# Fitting a nanobody to a helix, loop and strand of dodecin

The surface this nanobody covers on dodecin from Clostridia runs along a helix, around a loop and into a strand. It offers hydrophobic isoleucines, a tyrosine ring, exposed backbone groups and a scattering of charges. The structures described here are computed, as is the direction of every change in binding, and none of it has been confirmed by measurement.

Target sequence: MDIEKHLIITGTSETSWKDAITKTITEASKTIDYISGIKILEQRAKIDGNKISEYFVDLDLTFLIDLNRKDDK

Starting nanobody: QVQLQESGGGLVQPGGSLRLSCAASGFTGVSIGMSWVRQAPGEGREWVSSIGYGTGNHEYADSVKGRFTIARDNVKNTLYLLMDSLKSDDTAVYYCAKKEFDTDTLEFKWYWGQGTQVTVSS

In silico complex, binder last:
């Protein structure tokens, strides 16, 4: 395996940063096969009346192209 | 709790066909992809084929291309490998593997079945 591909995505949730991440991976997996990793770039929140009204997460998604690696199987 | 159960292996003559199945149960994460991997006696594991959960793209090792077909039934949570034109070199234990994203730990993980024996005997 010589190349990783990366995609930068912002996910959102009204519930939590974990939920924002999970929804983002779920949606990405519908169009990207073989997602291999995530890196959290930034977590942000919108504040409304002393509470968080919306959670934002910026993610760097990686997906591997080389399926012949023995240590992955 | 999670399980991958292979079945459909057996003894077949060269030129014959087999259909392997892998039933997946107990998974709660985000499904990423599934693969077939085989191991012949005295050798390392060899990747055979993969299918993704996204667009359903599938890939094959050169050694099986044109002879094997991977398919997934999402209703039954079952992965298949249709093997045609079998050769003695195809003799191996065939393992089903599944990659998931664990939504609790935020980690990617591979799960493996216990394998099913395929023997191609002349």

Numbering is sequential along each chain and follows no antibody scheme. All mutations are in the binder, in its three binding loops, CDR1, CDR2 and CDR3. Each trial is compared with the reference, the best design so far.

## The CDR3 rings and CDR1

Trial 1 pairs F101R with F108W. Binder F101 rests against target I25 and I38, while F108 lies along the target from I35 to I38. The variant is a poorer predicted binder, with no reliable pose to inspect. A charge among isoleucines could be costly, and so could a bulkier ring against the strand.

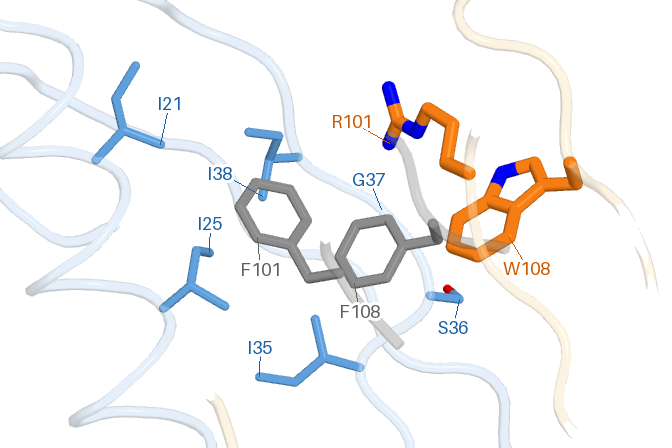
F101R and F108W laid onto the reference pose near target I21, I25 and I35 to I38, with old side chains gray, new ones orange and target residues blue. Here and below, any dashes link polar atoms that lie close in one sampled model; only those that persist from model to model count as bonds in the text.

In trial 2, the mutations are V30F and S31H. Binder V30 grazes target I25, T26 and S29, and S31 just reaches S29. This too is a poorer predicted binder. Its placement is uncertain, but two rings may need more room than the helix leaves.

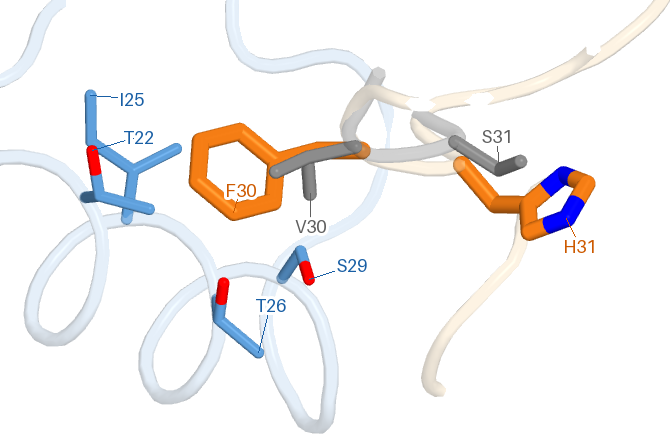
V30F and S31H beside target T22, I25, T26 and S29.

Trial 3 combines S31T, at the edge of target S29, with I32G, where the binder's isoleucine leans on target Y34 and I35. The result is a poorer predicted binder that cannot be placed with confidence. Glycine removes a hydrophobic side chain and may loosen CDR1, though the threonine could also contribute.

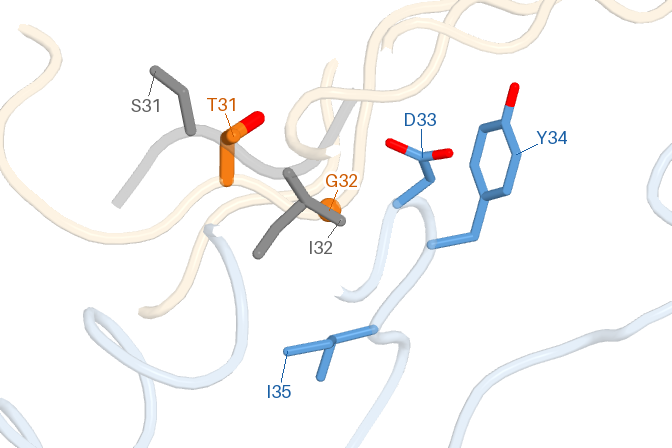
S31T and I32G with target D33, Y34 and I35.

## Around the end of the target helix

Trial 4 makes I32L and G54S. Binder I32 meets target Y34 and I35, and the backbone of G54 hydrogen bonds to the backbone of target S29, with another backbone-mediated bond to D33. Predicted binding is about the same, so the starting design remains the reference. L32 only brushes the target, and S54 settles against target K30. Binder I51 and T55 lose backbone hydrogen bonds, while T55 gains packing on target D33, so gains and losses may cancel.

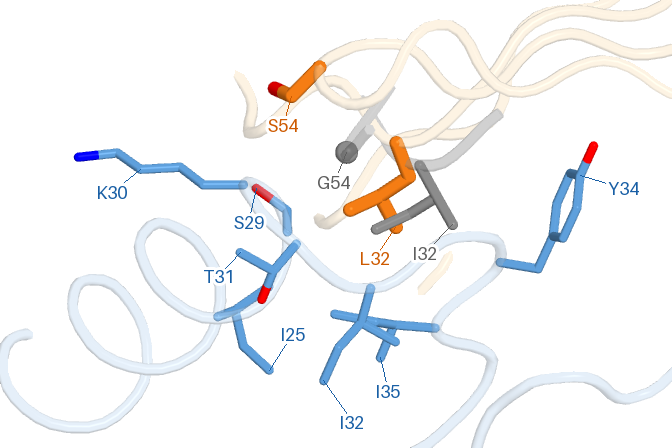
I32L and G54S near target I25, S29, K30, Y34 and I35.

N57F and F101Y make up trial 5. Binder N57 hydrogen bonds with target D33 and Y34, and F101 sits on target I25 and I38. Together the mutations give a poorer predicted binder with no dependable pose. Phenylalanine cannot supply asparagine's side-chain hydrogen bond, and tyrosine brings a hydroxyl to a greasy patch. Either might be responsible.

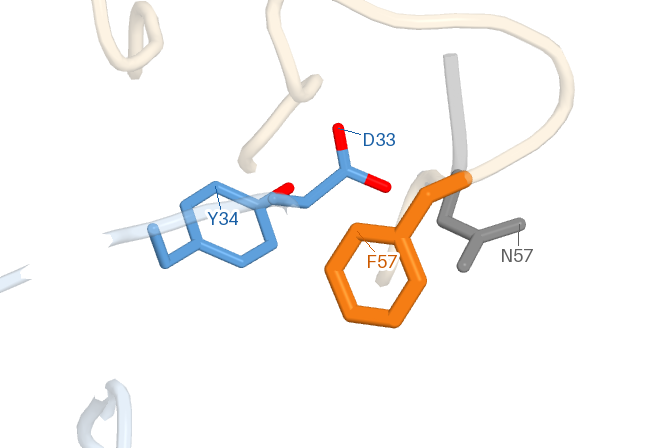
N57F laid onto the reference pose beside target D33 and Y34.

Trial 6 introduces G54N and K99Y. Binder G54 has its backbone-mediated bonds to target S29 and D33, while K99 lightly touches target I35 and S36. This is a better predicted binder, and both mutations enter the reference. The nanobody shifts, with N54 hydrogen bonding to target S29 and Y99 to the backbone of target I35. These bonds plausibly outweigh the contacts lost at binder S50, I51 and T55, although the trial cannot divide the credit.

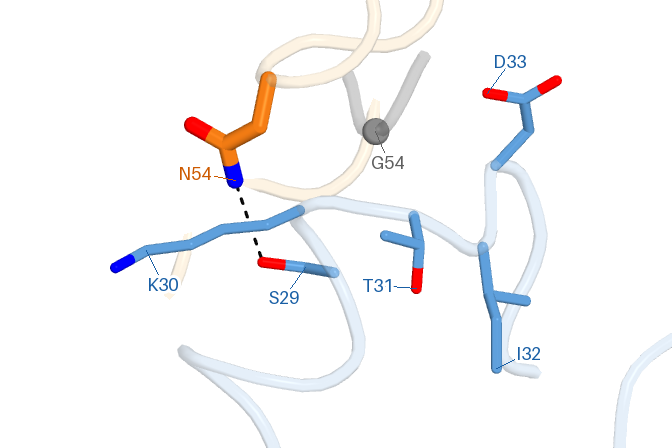
G54N with the target stretch from S29 to D33.

## Along the helix and strand

Trial 7 tries I32L with D104E. In the shifted pose, binder I32 skims target I25, S29, D33 and I35, and D104 hardly reaches target K18. The variant is an equivalent predicted binder and is not kept. L32 stays loosely engaged, E104 makes a backbone hydrogen bond with target K18, and framework residue W47 loses target N68. Both swaps preserve side-chain character, which may explain the indifference.

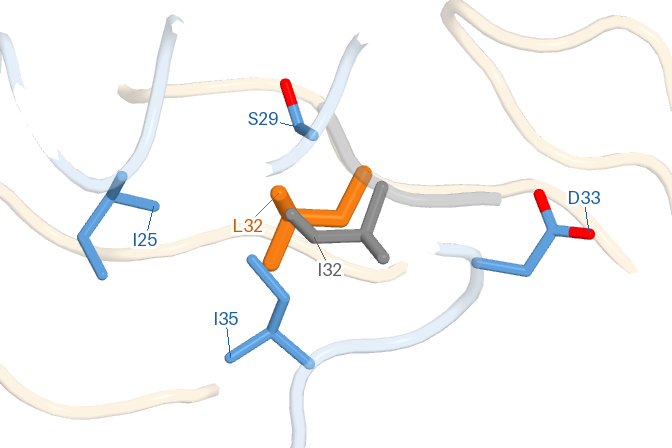
I32L among target I25, S29, D33 and I35.

For trial 8, N57D accompanies F108L. Binder N57 hydrogen bonds to target D33, and F108 covers target I35 to I38. A poorer predicted binder results, without a trustworthy pose. Aspartate would face a like charge on target D33, and leucine would offer the strand less flat surface than a ring does.

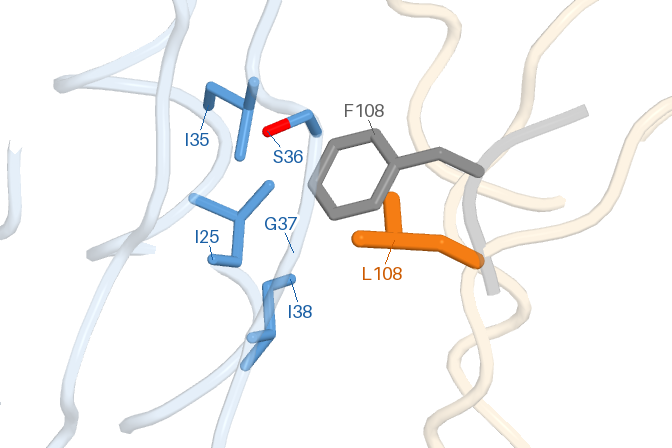
F108L near target I25 and I35 to I38.

Trial 9 applies S31T and I32H, at binder residues that both touch target S29 lightly, with I32 also skimming I25, D33 and I35. The variant is a far poorer predicted binder, and its pose is unresolved. Polar histidine may sit badly near the target's isoleucines. However, S31T is present both here and in trial 3, so position 32 cannot take the blame alone.

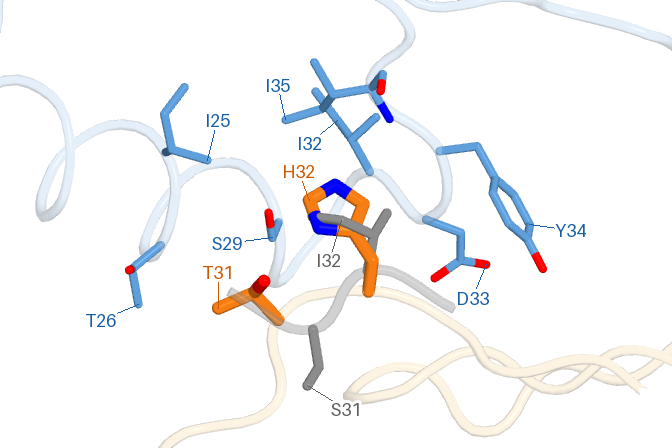
S31T and I32H near target I25, T26, S29 and I32 to I35.

In trial 10, D104Q changes a residue at the fringe of target K18, and F108K replaces the ring lying over target I35 to I38. The pair makes a far poorer predicted binder. No reliable pose emerges, but burying a lysine against the strand is a plausible cost, as is removing a negative charge near K18.

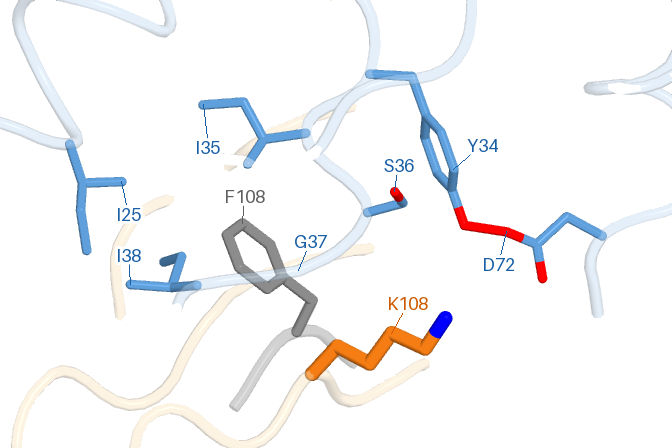
F108K with target I25, Y34 to I38 and D72.

## Facing the target loop

Trial 11 brings N54Q and Y99I to the binder residues that hydrogen bond with target S29 and the I35 backbone, respectively. This is a far poorer predicted binder, with no convincing placement. Isoleucine has neither tyrosine's reach nor its hydroxyl, and glutamine's extra carbon may push its amide out of position.

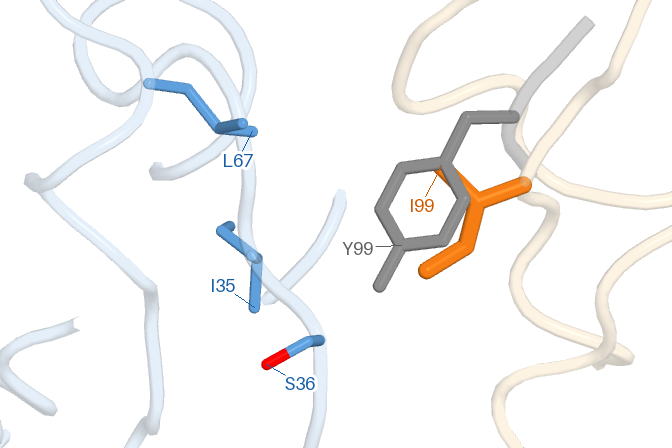
Y99I beside target I35, S36 and L67.

Trial 12 combines N54S with E59Y. Binder N54 bonds to target S29, and E59 rests on target N68. Predicted binding holds level, and the reference stands. S54 makes only glancing contact with target S29 and K30, while Y59 lies against target D33 and hydrogen bonds to it. One bond may replace the other, or neither may matter much.

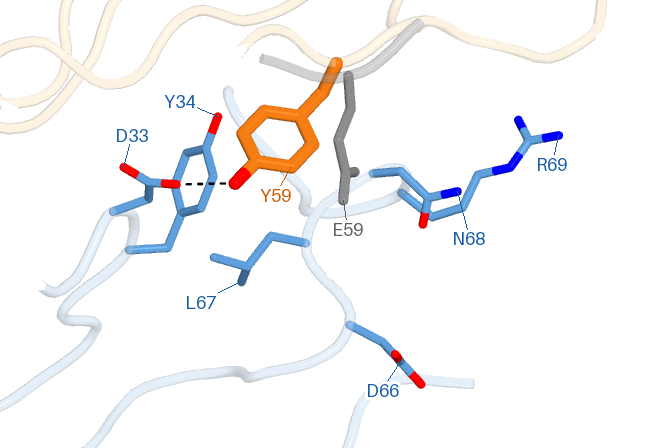
E59Y near target D33, Y34 and D66 to R69.

Trial 13 puts leucines side by side with I32L and G33L. Binder I32 skims the target's helix and loop, and G33 has no consistent contact. The variant is a far better predicted binder and becomes the reference. L32 keeps the same light touches, but L33 now lies against target Y34. Hydrophobic packing where glycine had no side chain is the likely explanation. That I32L appeared in two neutral pairs supports this reading, though G33L is not tested alone.

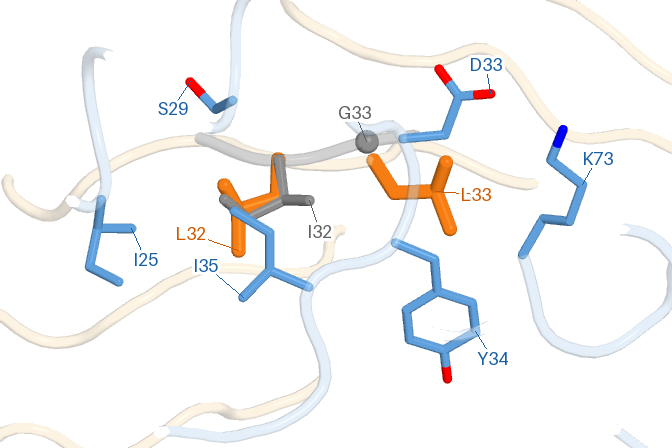
I32L and G33L with target I25, S29, D33, Y34 and I35.

Trial 14 makes L33E and E59D. Binder L33 sits on target Y34, while E59 has no steady partner in this reference. The outcome is a poorer predicted binder. E33 still meets Y34 and adds a salt bridge to target R69, and D59 remains unengaged. Binder N57 and Y99, however, lose their packing on target D33 and Y34. The salt bridge may not repay the cost of stripping water from a charge beside an aromatic ring.

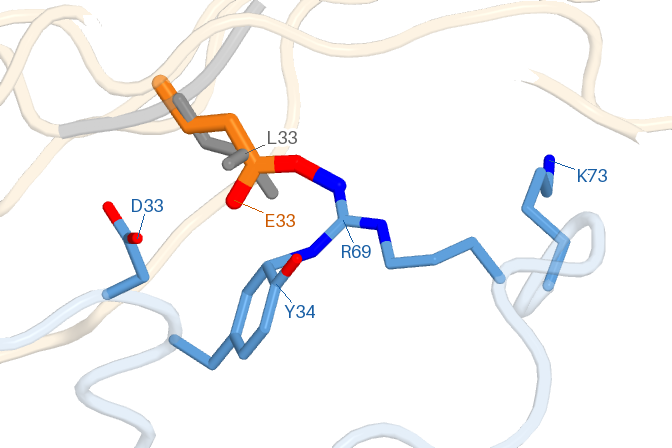
L33E among target D33, Y34, R69 and K73.

In trial 15, N54S alters the binder's partner for target S29, and E59D shortens the unengaged glutamate. Neither a better nor a poorer predicted binder results, so neither is kept. S54 brushes target S29 and K30, D59 touches target L67 near the like charge of D66, and binder W110 gains packing on target Y34. The tolerance of E59D here suggests that L33E was the costlier part of trial 14.

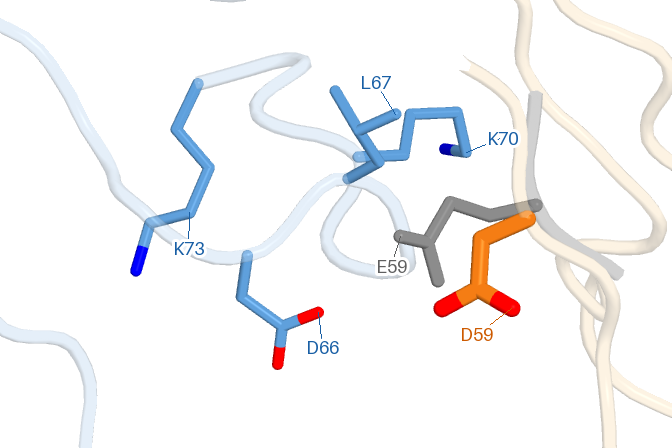
E59D near target D66, L67, K70 and K73.

Trial 16 pairs T55I with N57S. Both original residues press against target D33 and hydrogen bond to it, and T55 also touches target T31. The variant is a far poorer predicted binder. S57 keeps a bond to D33, but I55 has no stable contact, and binder L33 comes off target Y34. Losing the threonine hydroxyl may loosen the hold on this whole loop, which a new salt bridge from binder D104 to target K18 apparently cannot offset.

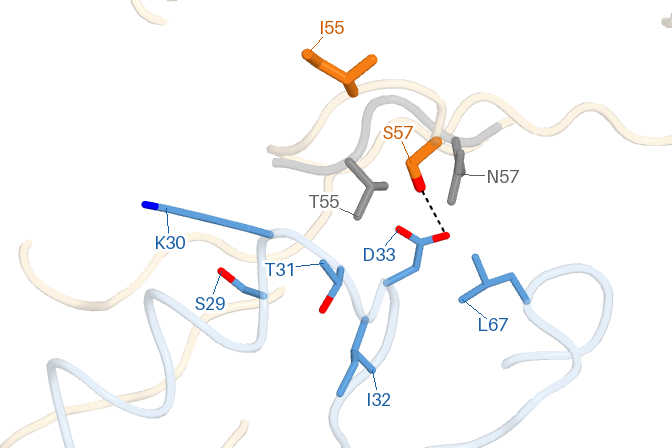
T55I and N57S with target S29 to D33 and L67.

## CDR3 and the face of the helix

Trial 17 tests T103D and D104E. Binder T103 rests on target T22, and D104 has a backbone hydrogen bond with target K18. Predicted binding is essentially unchanged, and the reference stays. D103 keeps the T22 contact, while E104 only grazes K18. This end of CDR3 may be exposed enough to accommodate different polar side chains.

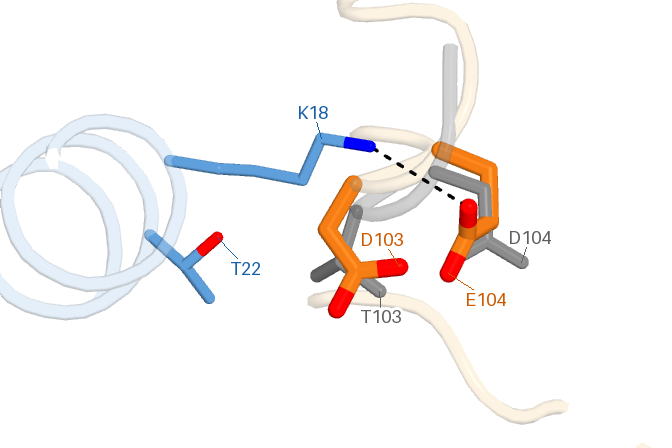
T103D and D104E beside target K18 and T22.

Trial 18 makes S35D and F101S. Binder S35 has no regular target contact, whereas F101 nestles among target I21, I25 and I38. A far poorer predicted binder results. S101 scarcely reaches I25, binder L106 loses target I21, and binder D104 loses its bond with K18. Uncovering the isoleucine patch is a likely cause, though D35, still without a target contact, could disturb the nanobody itself.

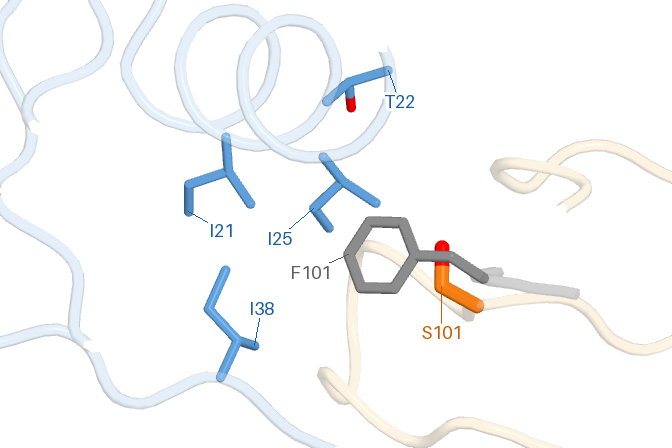
F101S with target I21, T22, I25 and I38.

Trial 19 combines N54G with Y99L. Binder N54 bonds to target S29, and Y99 lies against target Y34 and I35 while bonding to the I35 backbone. This is a far poorer predicted binder. The pose shifts and G54 recovers its backbone-mediated bonds to target S29 and D33, but L99 makes only faint contact with I35. Since serine is tolerated at position 54 in other pairs, the missing tyrosine is the stronger suspect.

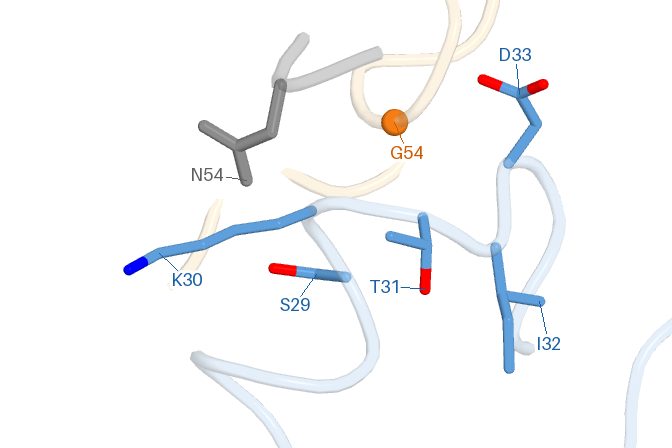
N54G along target S29 to D33.

## The interface as a whole

The best design comes from trial 13 and carries I32L, G33L, G54N and K99Y. It is a far better predicted binder than the start, with moderate confidence in its modelled interface.

Final sequence: QVQLQESGGGLVQPGGSLRLSCAASGFTGVSLLMSWVRQAPGEGREWVSSIGYNTGNHEYADSVKGRFTIARDNVKNTLYLLMDSLKSDDTAVYYCAKYEFDTDTLEFKWYWGQGTQVTVSS

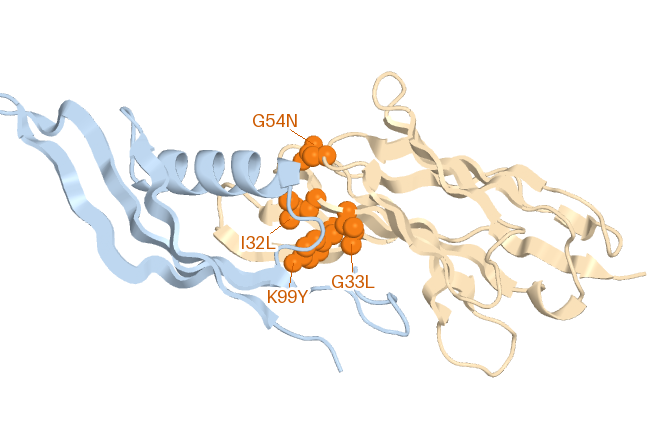
The final complex, with the target pale blue, the binder pale orange and the side chains that differ from the start as orange spheres.

The predictions favor a binder that covers the target's hydrophobic surface and hydrogen bonds to its loop. Because mutations come in pairs, each position's role is an inference. In CDR3, the preference is for phenylalanine at 101, over target I21, I25 and I38, and at 108, along target I35 to I38. Binder L33 and Y99 both pack against target Y34, and the tyrosine also bonds to the I35 backbone. In CDR2, neutral polar T55 and N57 suit target D33, and N54 bonds to target S29.

There appears to be latitude for isoleucine or leucine at binder position 32, serine at 54, and some variation at 59, 103 and 104. The predictions weigh against charged or small residues at 33, 101 and 108, aliphatic replacements for Y99, greasy or acidic substitutes at 55 or 57, and rings at 30 to 32. Above all, they favor keeping the packing around target Y34 and the isoleucines intact over gaining a salt bridge at the edge.